# Shaping a minibinder against an ArsR family transcriptional regulator

A phenylalanine stood out among the small alanines of a helix near the N-terminus of the target, an ArsR family transcriptional regulator from Halobacteriales. A 72-residue minibinder was modelled against this protein, with a script choosing replacements and applying them to the current lead, the best design so far. Every structure and binding verdict here came from computation, not measurement.

Target sequence: MSDAFEVSEQRSVPPAEAFALLGNELRVSILLELGDAKEGSQPRPLSFEELRRRCDVTDSGRFNYHLQELLDVFVTEKEAGYGLLYPGVILYQAIKADSFTDRTTVDPFPVDSSCPDCGGSLEATYRNSMLVVRCPDCGALHFKYHLPPGAIRSNDPDAVLWAANVYARRDLMTVASHVCPTCASEMYHDVVPEDEKSSDLEHAMPGPAVVHHCSYCKNFFSTDLPEVLVYHPEVLPFVAAGEPELLTDLLWTVDACDHAAITVDQRDPLRVTVPFSTDGARLNVTVDRSLTVVETARH

Starting binder: MNWQMLFQPALVLLALASLGKDEKDKKFVKRVQDIFSLDNEDSFYNPENIIKFKKALQEYFGDDDFDVDDFF

Here is the predicted structure of the unmutated complex.
């Protein structure tokens, strides 16, 4: 049985070519008009004349020059007209999601949850595509995650908080399986015992943490150790059977385990045991510094 | 290949700025194209150009409101 696959073809568009193409208002407008063109929910090819009219260009020669520059990079000509190639679709979708220039700020709004630290009322803020849930009484940070501006267009606080929860949990599940949520490359981990945490990490979370990083795209972020472990393949079935709300409820309203019950069994090599308890059952999960599960014990 | 992950964000931002009508939009487009404009495909991977690009972002969004880490 083969333990590898063969790459049959490897191609790329030079980055400088893409930058030259996209530094032009008309060529960007062509991409947007092709992306916007739908028949129901499906992409609809546009004829030359319809595309030119949508871009508000009267000079057909000038228009054709720019359209031709996009062909076989972002645009394709089909029998029924012009449409986007897959790289063009991805670019169009990234432009529409607009995490870069939409700088909408939402006035702080109440969160219908009590602060787990002090019992005060929680508050959410949204600025620069970042959702934050914090206790204004004690200052504790309970949630911070990127959220594209599409989520706030509903003007519904509950929908915003739900979308942020789903986005964060998607990435927790992905990272717990050692996959980068951004580029799908291998994700690496550093389990950090409480006494080894930097001051920033101490402020952000109680107990042991995990720093996750991708060596390829340089994505990095930190999670609470039990929080990411509930999604680990060797833990998830136990949690799902006994306490499925730990997997789906708003992250700031659940506690995957009592942090005081976490033990550092040894430091070289590092071994940390995290206890999970559900209806009459217990799972002790021991991880090493790389977030590899080295032992599980049921009771 | 480390700089490959800035490619899509930089392209998207260039495309968005190209639609803008303000002088700052035009200035930003020109700066980004000058930084990465060469017919040399290696120009994107040059660390000096990444530093220049981050500086261009900071100037485009303004010092008071911009945090580069929010994008990367």
């Amino acid at each position: 049985m083969s333990d590898a696959f063969e790459v049959s073809e490897q191609r790329s568009v030079p980055p400088a070519e893409a930058f030259a193409l996209l530094g032009n208002e008309l060529r960007v407008s062509i991409l947007l008009e092709l992306g916007d063109a739908k028949e129901g929910s499906q992409p609809r090819p546009l004829s030359f004349e319809e595309l030119r009219r949508r871009c508000d260009v009267t000079d057909s020669g000038r228009f054709n020059y720019h359209l031709q520059e996009l062909l076989d990079v972002f645009v394709t000509e089909k029998e029924a007209g012009y449409g986007l190639l897959y790289p063009g679709v991805i670019l169009y979708q990234a432009i529409k999601a607009d995490s870069f220039t939409d700088r909408t700020t939402v006035d702080p709004f109440p969160v219908d949850s009590s602060c787990p630290d002090c019992g005060g009322s929680l508050e959410a803020t949204y600025r620069n595509s970042m959702l934050v849930v914090r206790c204004p009484d004690c200052g504790a940070l309970h949630f911070k995650y990127h959220l594209p501006p599409g989520a706030i267009r509903s003007n519904d606080p509950d929908a915003v908080l739900w979308a942020a929860n789903v986005y964060a949990r998607r990435d927790l599940m992905t990272v717990a399986s050692h996959v980068c949520p951004t580029c799908a490359s291998e994700m690496y981990h550093d389990v950090v015992p409480e006494d080894e945490k930097s001051s920033d990490l101490e402020h952000a979370m109680p107990g042991p943490a995990v720093v996750h990083h991708c060596s390829y795209c340089k994505n990095f972020f930190s999670t609470d150790l039990p929080e990411v472990l509930v999604y680990h393949p060797e833990v998830l079935p136990f949690v799902a059977a006994g306490e499925p709300e730990l997997l789906t409820d708003l992250l700031w309203t659940v506690d995957a385990c009592d942090h005081a019950a976490i033990t550092v069994d040894q430091r070289d090599p590092l071994r940390v045991t995290v206890p999970f308890s559900t209806d009459g059952a217990r799972l002790n999960v021991t991880v090493d510094r790389s977030l590899t599960v080295v032992e599980t014990a049921r009771h | 290949m480390n700089w490959q992950m800035l490619f899509q964000p930089a392209l998207v931002l260039l495309a968005l700025a190209s639609l803008g009508k303000d002088e700052k939009d035009k200035k930003f487009v020109k700066r980004v194209q000058d930084i990465f404009s060469l017919d040399n495909e290696d120009s994107f991977y040059n660390p000096e150009n990444i530093i220049k690009f981050k500086k261009a972002l900071q100037e485009y969004f303004g010092d008071d409101d911009f945090d580069v880490d929010d994008f990367f």

That phenylalanine was target Phe19. The starting binder could not be placed reliably on the target, so its contacts were unknown.

## Trial 1

L19M + F71D was predicted to impair binding. The binder's first helix traded a branched leucine for a flexible methionine, and its tail traded an aromatic ring for a negative charge. Neither design had a trustworthy placement, so contacts could not explain the result.

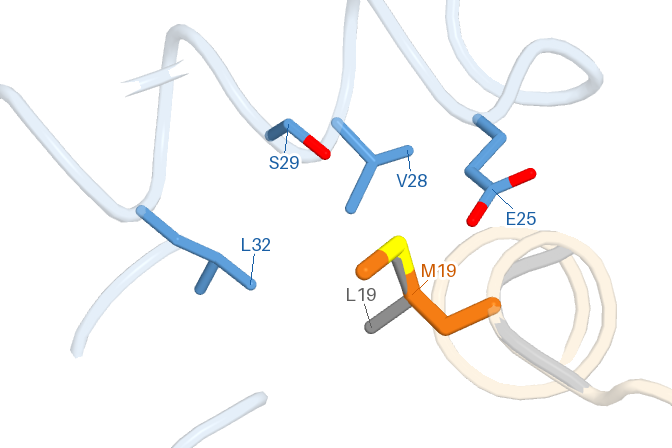
L19M is shown with the old side chain in gray, the new one in orange, and target Glu25, Val28, Ser29 and Leu32 in blue. Here and below, any dashes link polar atoms that lie close in one sampled model; the description keeps to bonds found in a majority of the models.

## Trial 2

L16W + E41Y was disfavored by the calculation. Large aromatic side chains replaced a leucine in the binder's first helix and a glutamate in a loop. Such rings can bury much surface, but no dependable binding mode emerged.

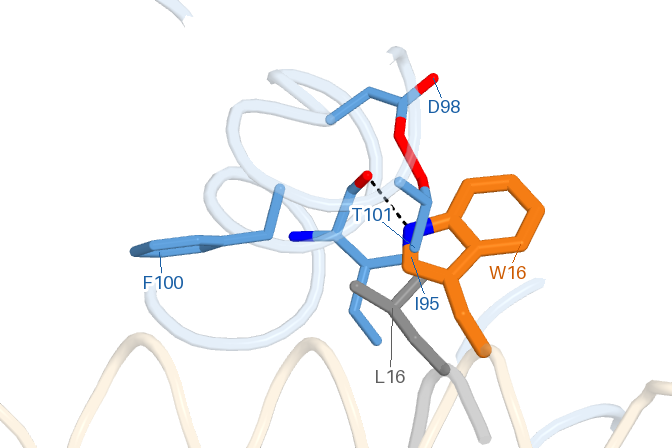
L16W is shown with target Ile95, Asp98, Phe100 and Thr101.

## Trial 3

M5K + R31Q left predicted binding about the same. The binder gained a positive charge on its first helix and lost one from its second. Its placement stayed uncertain, and neither replacement was kept.

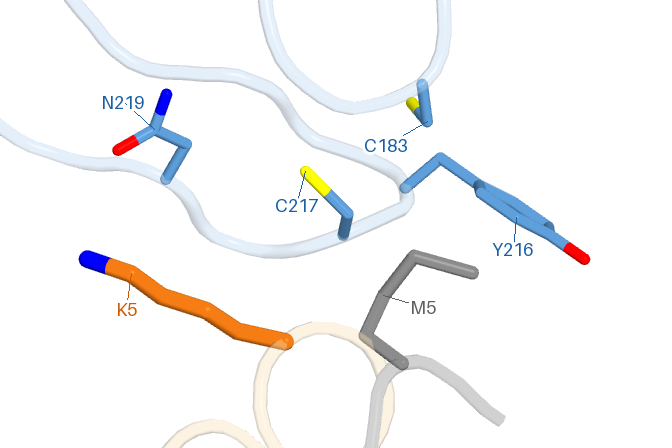
M5K is shown with target Cys183, Tyr216, Cys217 and Asn219.

## Trial 4

With Q4M + S18N + F66I, the design was predicted to bind worse. Asparagine tends to suit helices poorly, which may have mattered in the binder's first helix, but its effect could not be separated from the others.

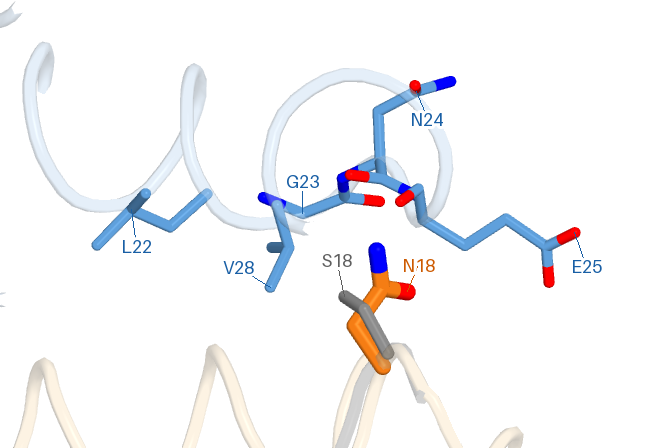
S18N is shown with target Leu22, Gly23, Asn24, Glu25 and Val28.

## Trial 5

L13M + L19Y was predicted to be harmful. Two leucines of the binder's first helix became a more flexible chain and a hydroxyl-bearing ring. The model offered no reliable contacts to show why this fared worse.

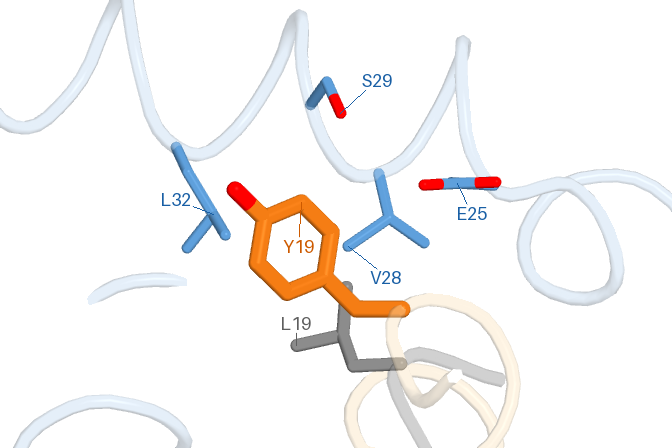
L19Y is shown with target Glu25, Val28, Ser29 and Leu32.

## Trial 6

L14W + K21H + F44W was disfavored in the calculation. Tryptophans enlarged already hydrophobic positions in the binder's first helix and a loop, while a loop lysine became a mostly neutral histidine. The added bulk did not settle where the binder sat.

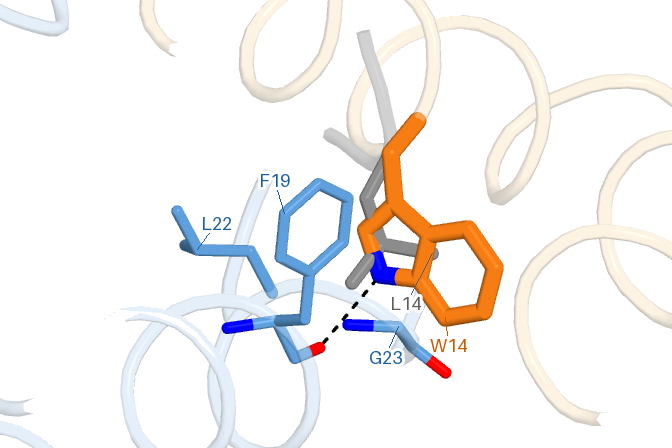
L14W is shown with target Phe19, Leu22 and Gly23.

## Trial 7

S18A + F71Y was predicted to be harmless but no real help. These conservative replacements removed a hydroxyl from the binder's first helix and added one to its tail. The binding mode remained unresolved, and the pair was dropped.

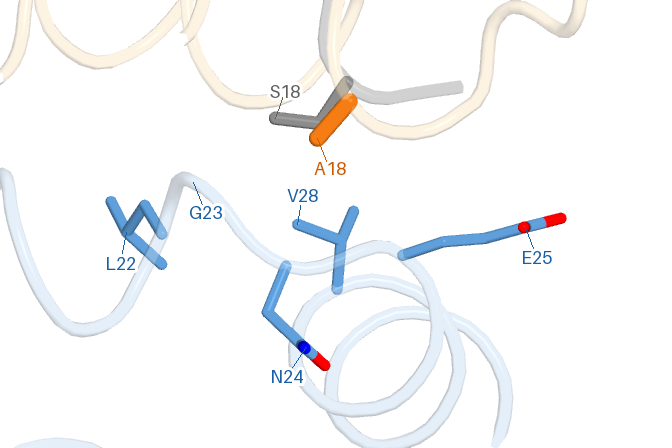
S18A is shown with target Leu22, Gly23, Asn24, Glu25 and Val28.

## Trial 8

L11F + L13K + D70N was predicted to impair binding. A ring and a charge entered a hydrophobic stretch of the binder's first helix, and the tail lost an acidic group. With neither design firmly docked, the cause stayed open.

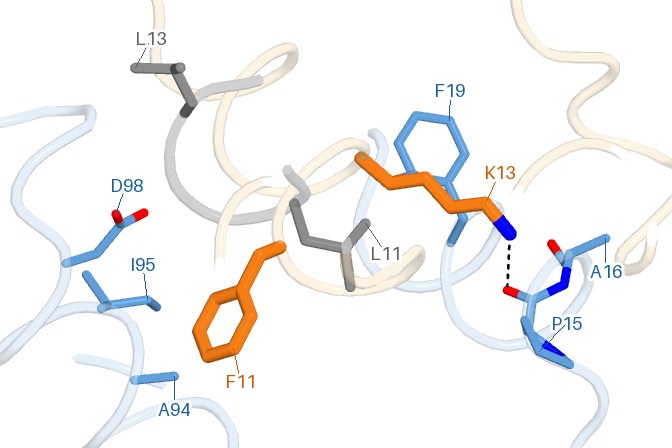
L11F and L13K are shown with target Pro15, Ala16, Phe19, Ala94, Ile95 and Asp98, the old binder overlaid on the new pose.

## Trial 9

F7M + L11V + V12F + F71E gave a design predicted to bind worse. Hydrophobic bulk was redistributed along the binder's first helix and the tail became more acidic, again without interpretable contacts. The starting design was still the current lead.

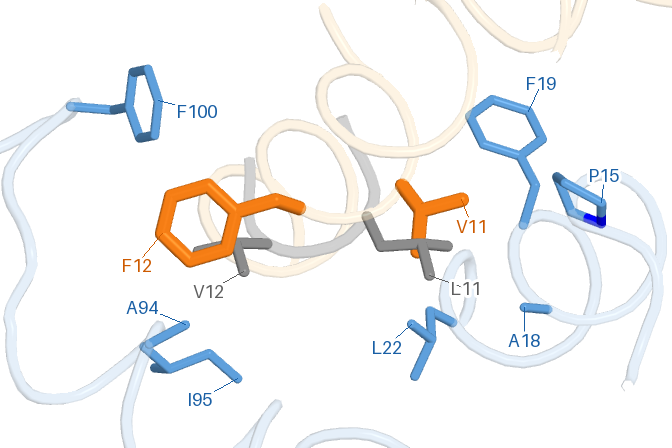
V12F and L11V are shown with target Pro15, Ala18, Phe19, Leu22, Ala94, Ile95 and Phe100.

## Trial 10

P9M + F71Y was predicted to improve binding greatly, and this design became the current lead. The previously unplaced binder now had a definite position. Its Met9 rested against target Phe100, while its Tyr71 lay against target Phe100, Asn128 and Ser129.

Proline lacks the backbone hydrogen that a regular helix needs, so methionine may have steadied the first helix while supplying a nonpolar partner for the target's ring. Tyrosine plausibly suited a patch that was part aromatic and part polar. F71Y had brought no gain alongside S18A, which pointed toward P9M or the combination, but P9M was never tested alone.

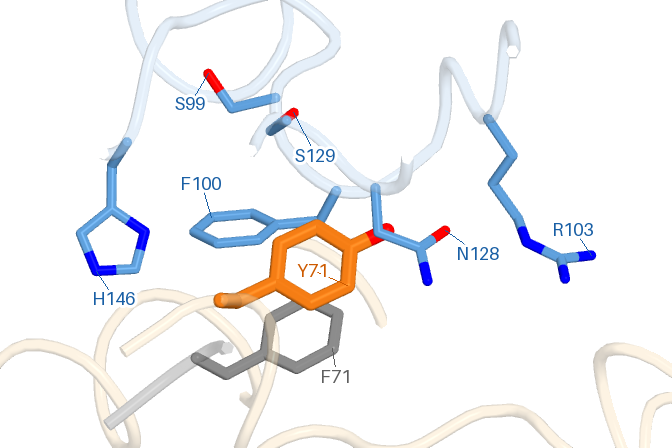
F71Y is shown with target Ser99, Phe100, Arg103, Asn128, Ser129 and His146.

## Trial 11

F7L + E41K + D63T made little difference to predicted binding and was not kept. In the binder's first helix, Phe7 had touched target Pro15, Ala18 and Phe19, whereas Leu7 reached only Phe19. In its loops, Lys41 lost the glutamate's glancing contact with target Pro14, and Thr63 gave up the aspartate's packing and salt bridge with target Arg103. Binder Tyr45 also left target Pro15. The contacts did not explain why these losses were tolerated.

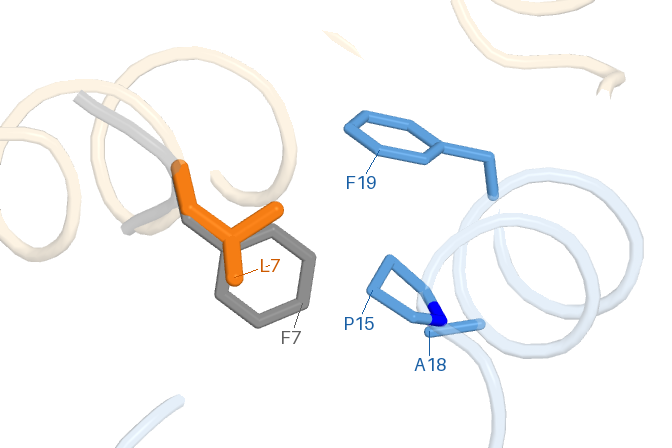
F7L is shown with target Pro15, Ala18 and Phe19.

## Trial 12

F7M + A10F was disfavored by the calculation and discarded. Binder Met7 held on to target Pro15 but lost Ala18 and Phe19. Binder Phe10 met target Phe19, as the alanine already had. Elsewhere, binder Gln33 lost its hydrogen bond to the backbone of target Phe19, although binder Asp70 gained contact with target Asn128. The new ring may have crowded a snug fit, but the methionine could also have been responsible.

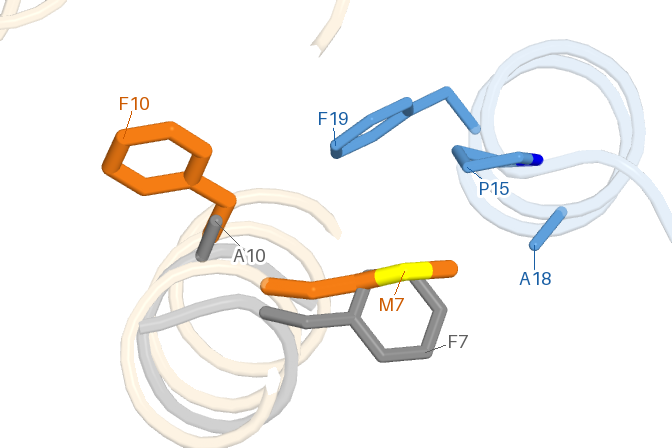
F7M and A10F are shown with target Pro15, Ala18 and Phe19.

## Trial 13

Q8E + L16K + S37A + E41P was favored by the calculation, and all four replacements entered the current lead. Binder Lys16 kept the leucine's contacts with target Ile95 and Thr101 and added a salt bridge to target Asp98. Lysine can do both because its charge sits at the end of a hydrocarbon stem.

On the same helix, binder Glu8 leaned on target Phe100, where the glutamine had met target Ala94. In a binder loop, Ser37 had only grazed target Ala16, while the less polar Ala37 nestled against target Phe19 and Ala20. Binder Pro41 made no lasting contact, losing the faint touch on target Pro14.

Elsewhere, binder Met5 reached target His146, binder Trp3 lost a backbone hydrogen bond with target Cys217, and binder Phe7 loosened from target Pro15 and Phe19. The salt bridge was a plausible contributor, but no replacement was isolated.

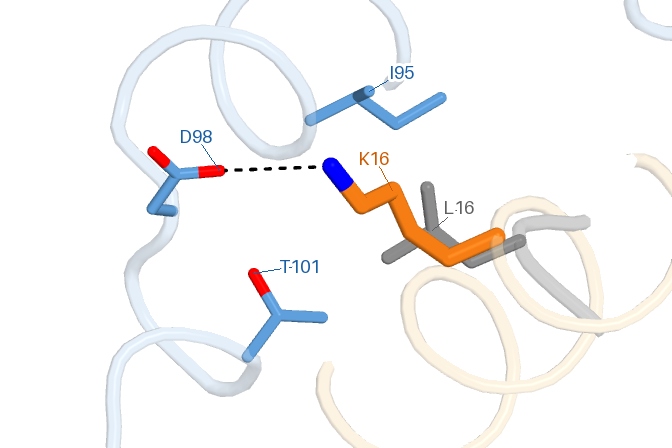
L16K is shown with target Ile95, Asp98 and Thr101.

## Trial 14

F7L + R31N + S43A was predicted to be helpful and was carried forward. Binder Phe7 had been only brushing target Phe19, whereas Leu7 fitted against target Pro15 and Phe19. Binder positions 31, in the second helix, and 43, in a loop, had no stable target contact before or after. Binder Asp70 lost a salt bridge with target Arg127.

Leucine may have suited the shifted interface better. F7L had been part of a neutral set in trial 11, however, so either its value depended on context or its companions supplied the gain.

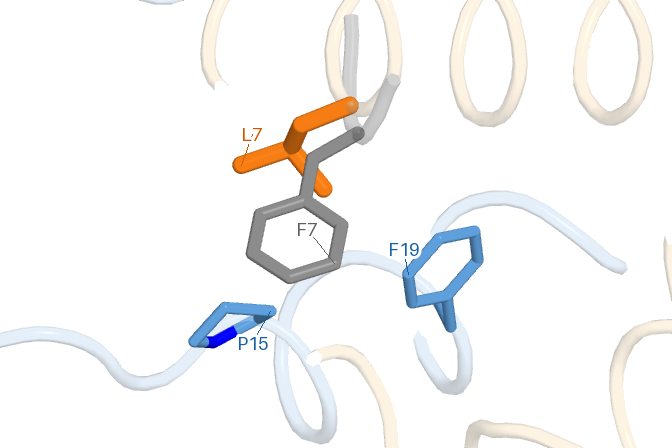
F7L is shown with target Pro15 and Phe19.

## The final design

The best design came from trial 14 and carried F7L + Q8E + P9M + L16K + R31N + S37A + E41P + S43A + F71Y. It was predicted to bind far better than the start, with a confidently modelled interface.

Final binder: MNWQMLLEMALVLLAKASLGKDEKDKKFVKNVQDIFALDNPDAFYNPENIIKFKKALQEYFGDDDFDVDDYF

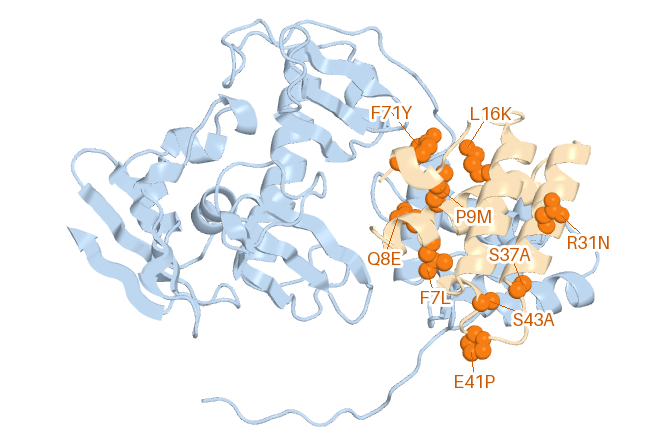
The final complex is shown with the target in pale blue, the binder in pale orange, and side chains that differ from the start as orange spheres.

## What this target wanted from a binder

The predictions favored a largely hydrophobic first helix uninterrupted by proline. Binder Leu7, Ala10, Leu11 and Leu14 gathered around target Phe19, joined by binder Val32, Phe36, Ala37 and Phe44, while binder Gln33 hydrogen-bonded to the backbone there. A second patch, around target Phe100, took the binder's nonpolar Met9, Val12 and Leu13, along with Glu8.

At the edges, the favored design matched charges: binder Lys16 with target Asp98, binder Lys21 with target Glu25, and binder Asp63 with target Arg103, though that last pair appeared dispensable. Binder Tyr71 offered a polar aromatic side chain to target Asn128 and Ser129.

The predictions disfavored sets that put aromatic residues at binder positions 10, 11, 12, 14, 16 or 19, methionine at 7, or an acid at 71. Each came with other replacements, so these were cautions rather than isolated effects. Overall, the calculation preferred small or aliphatic side chains along the middle of the first helix, with complementary charges around them.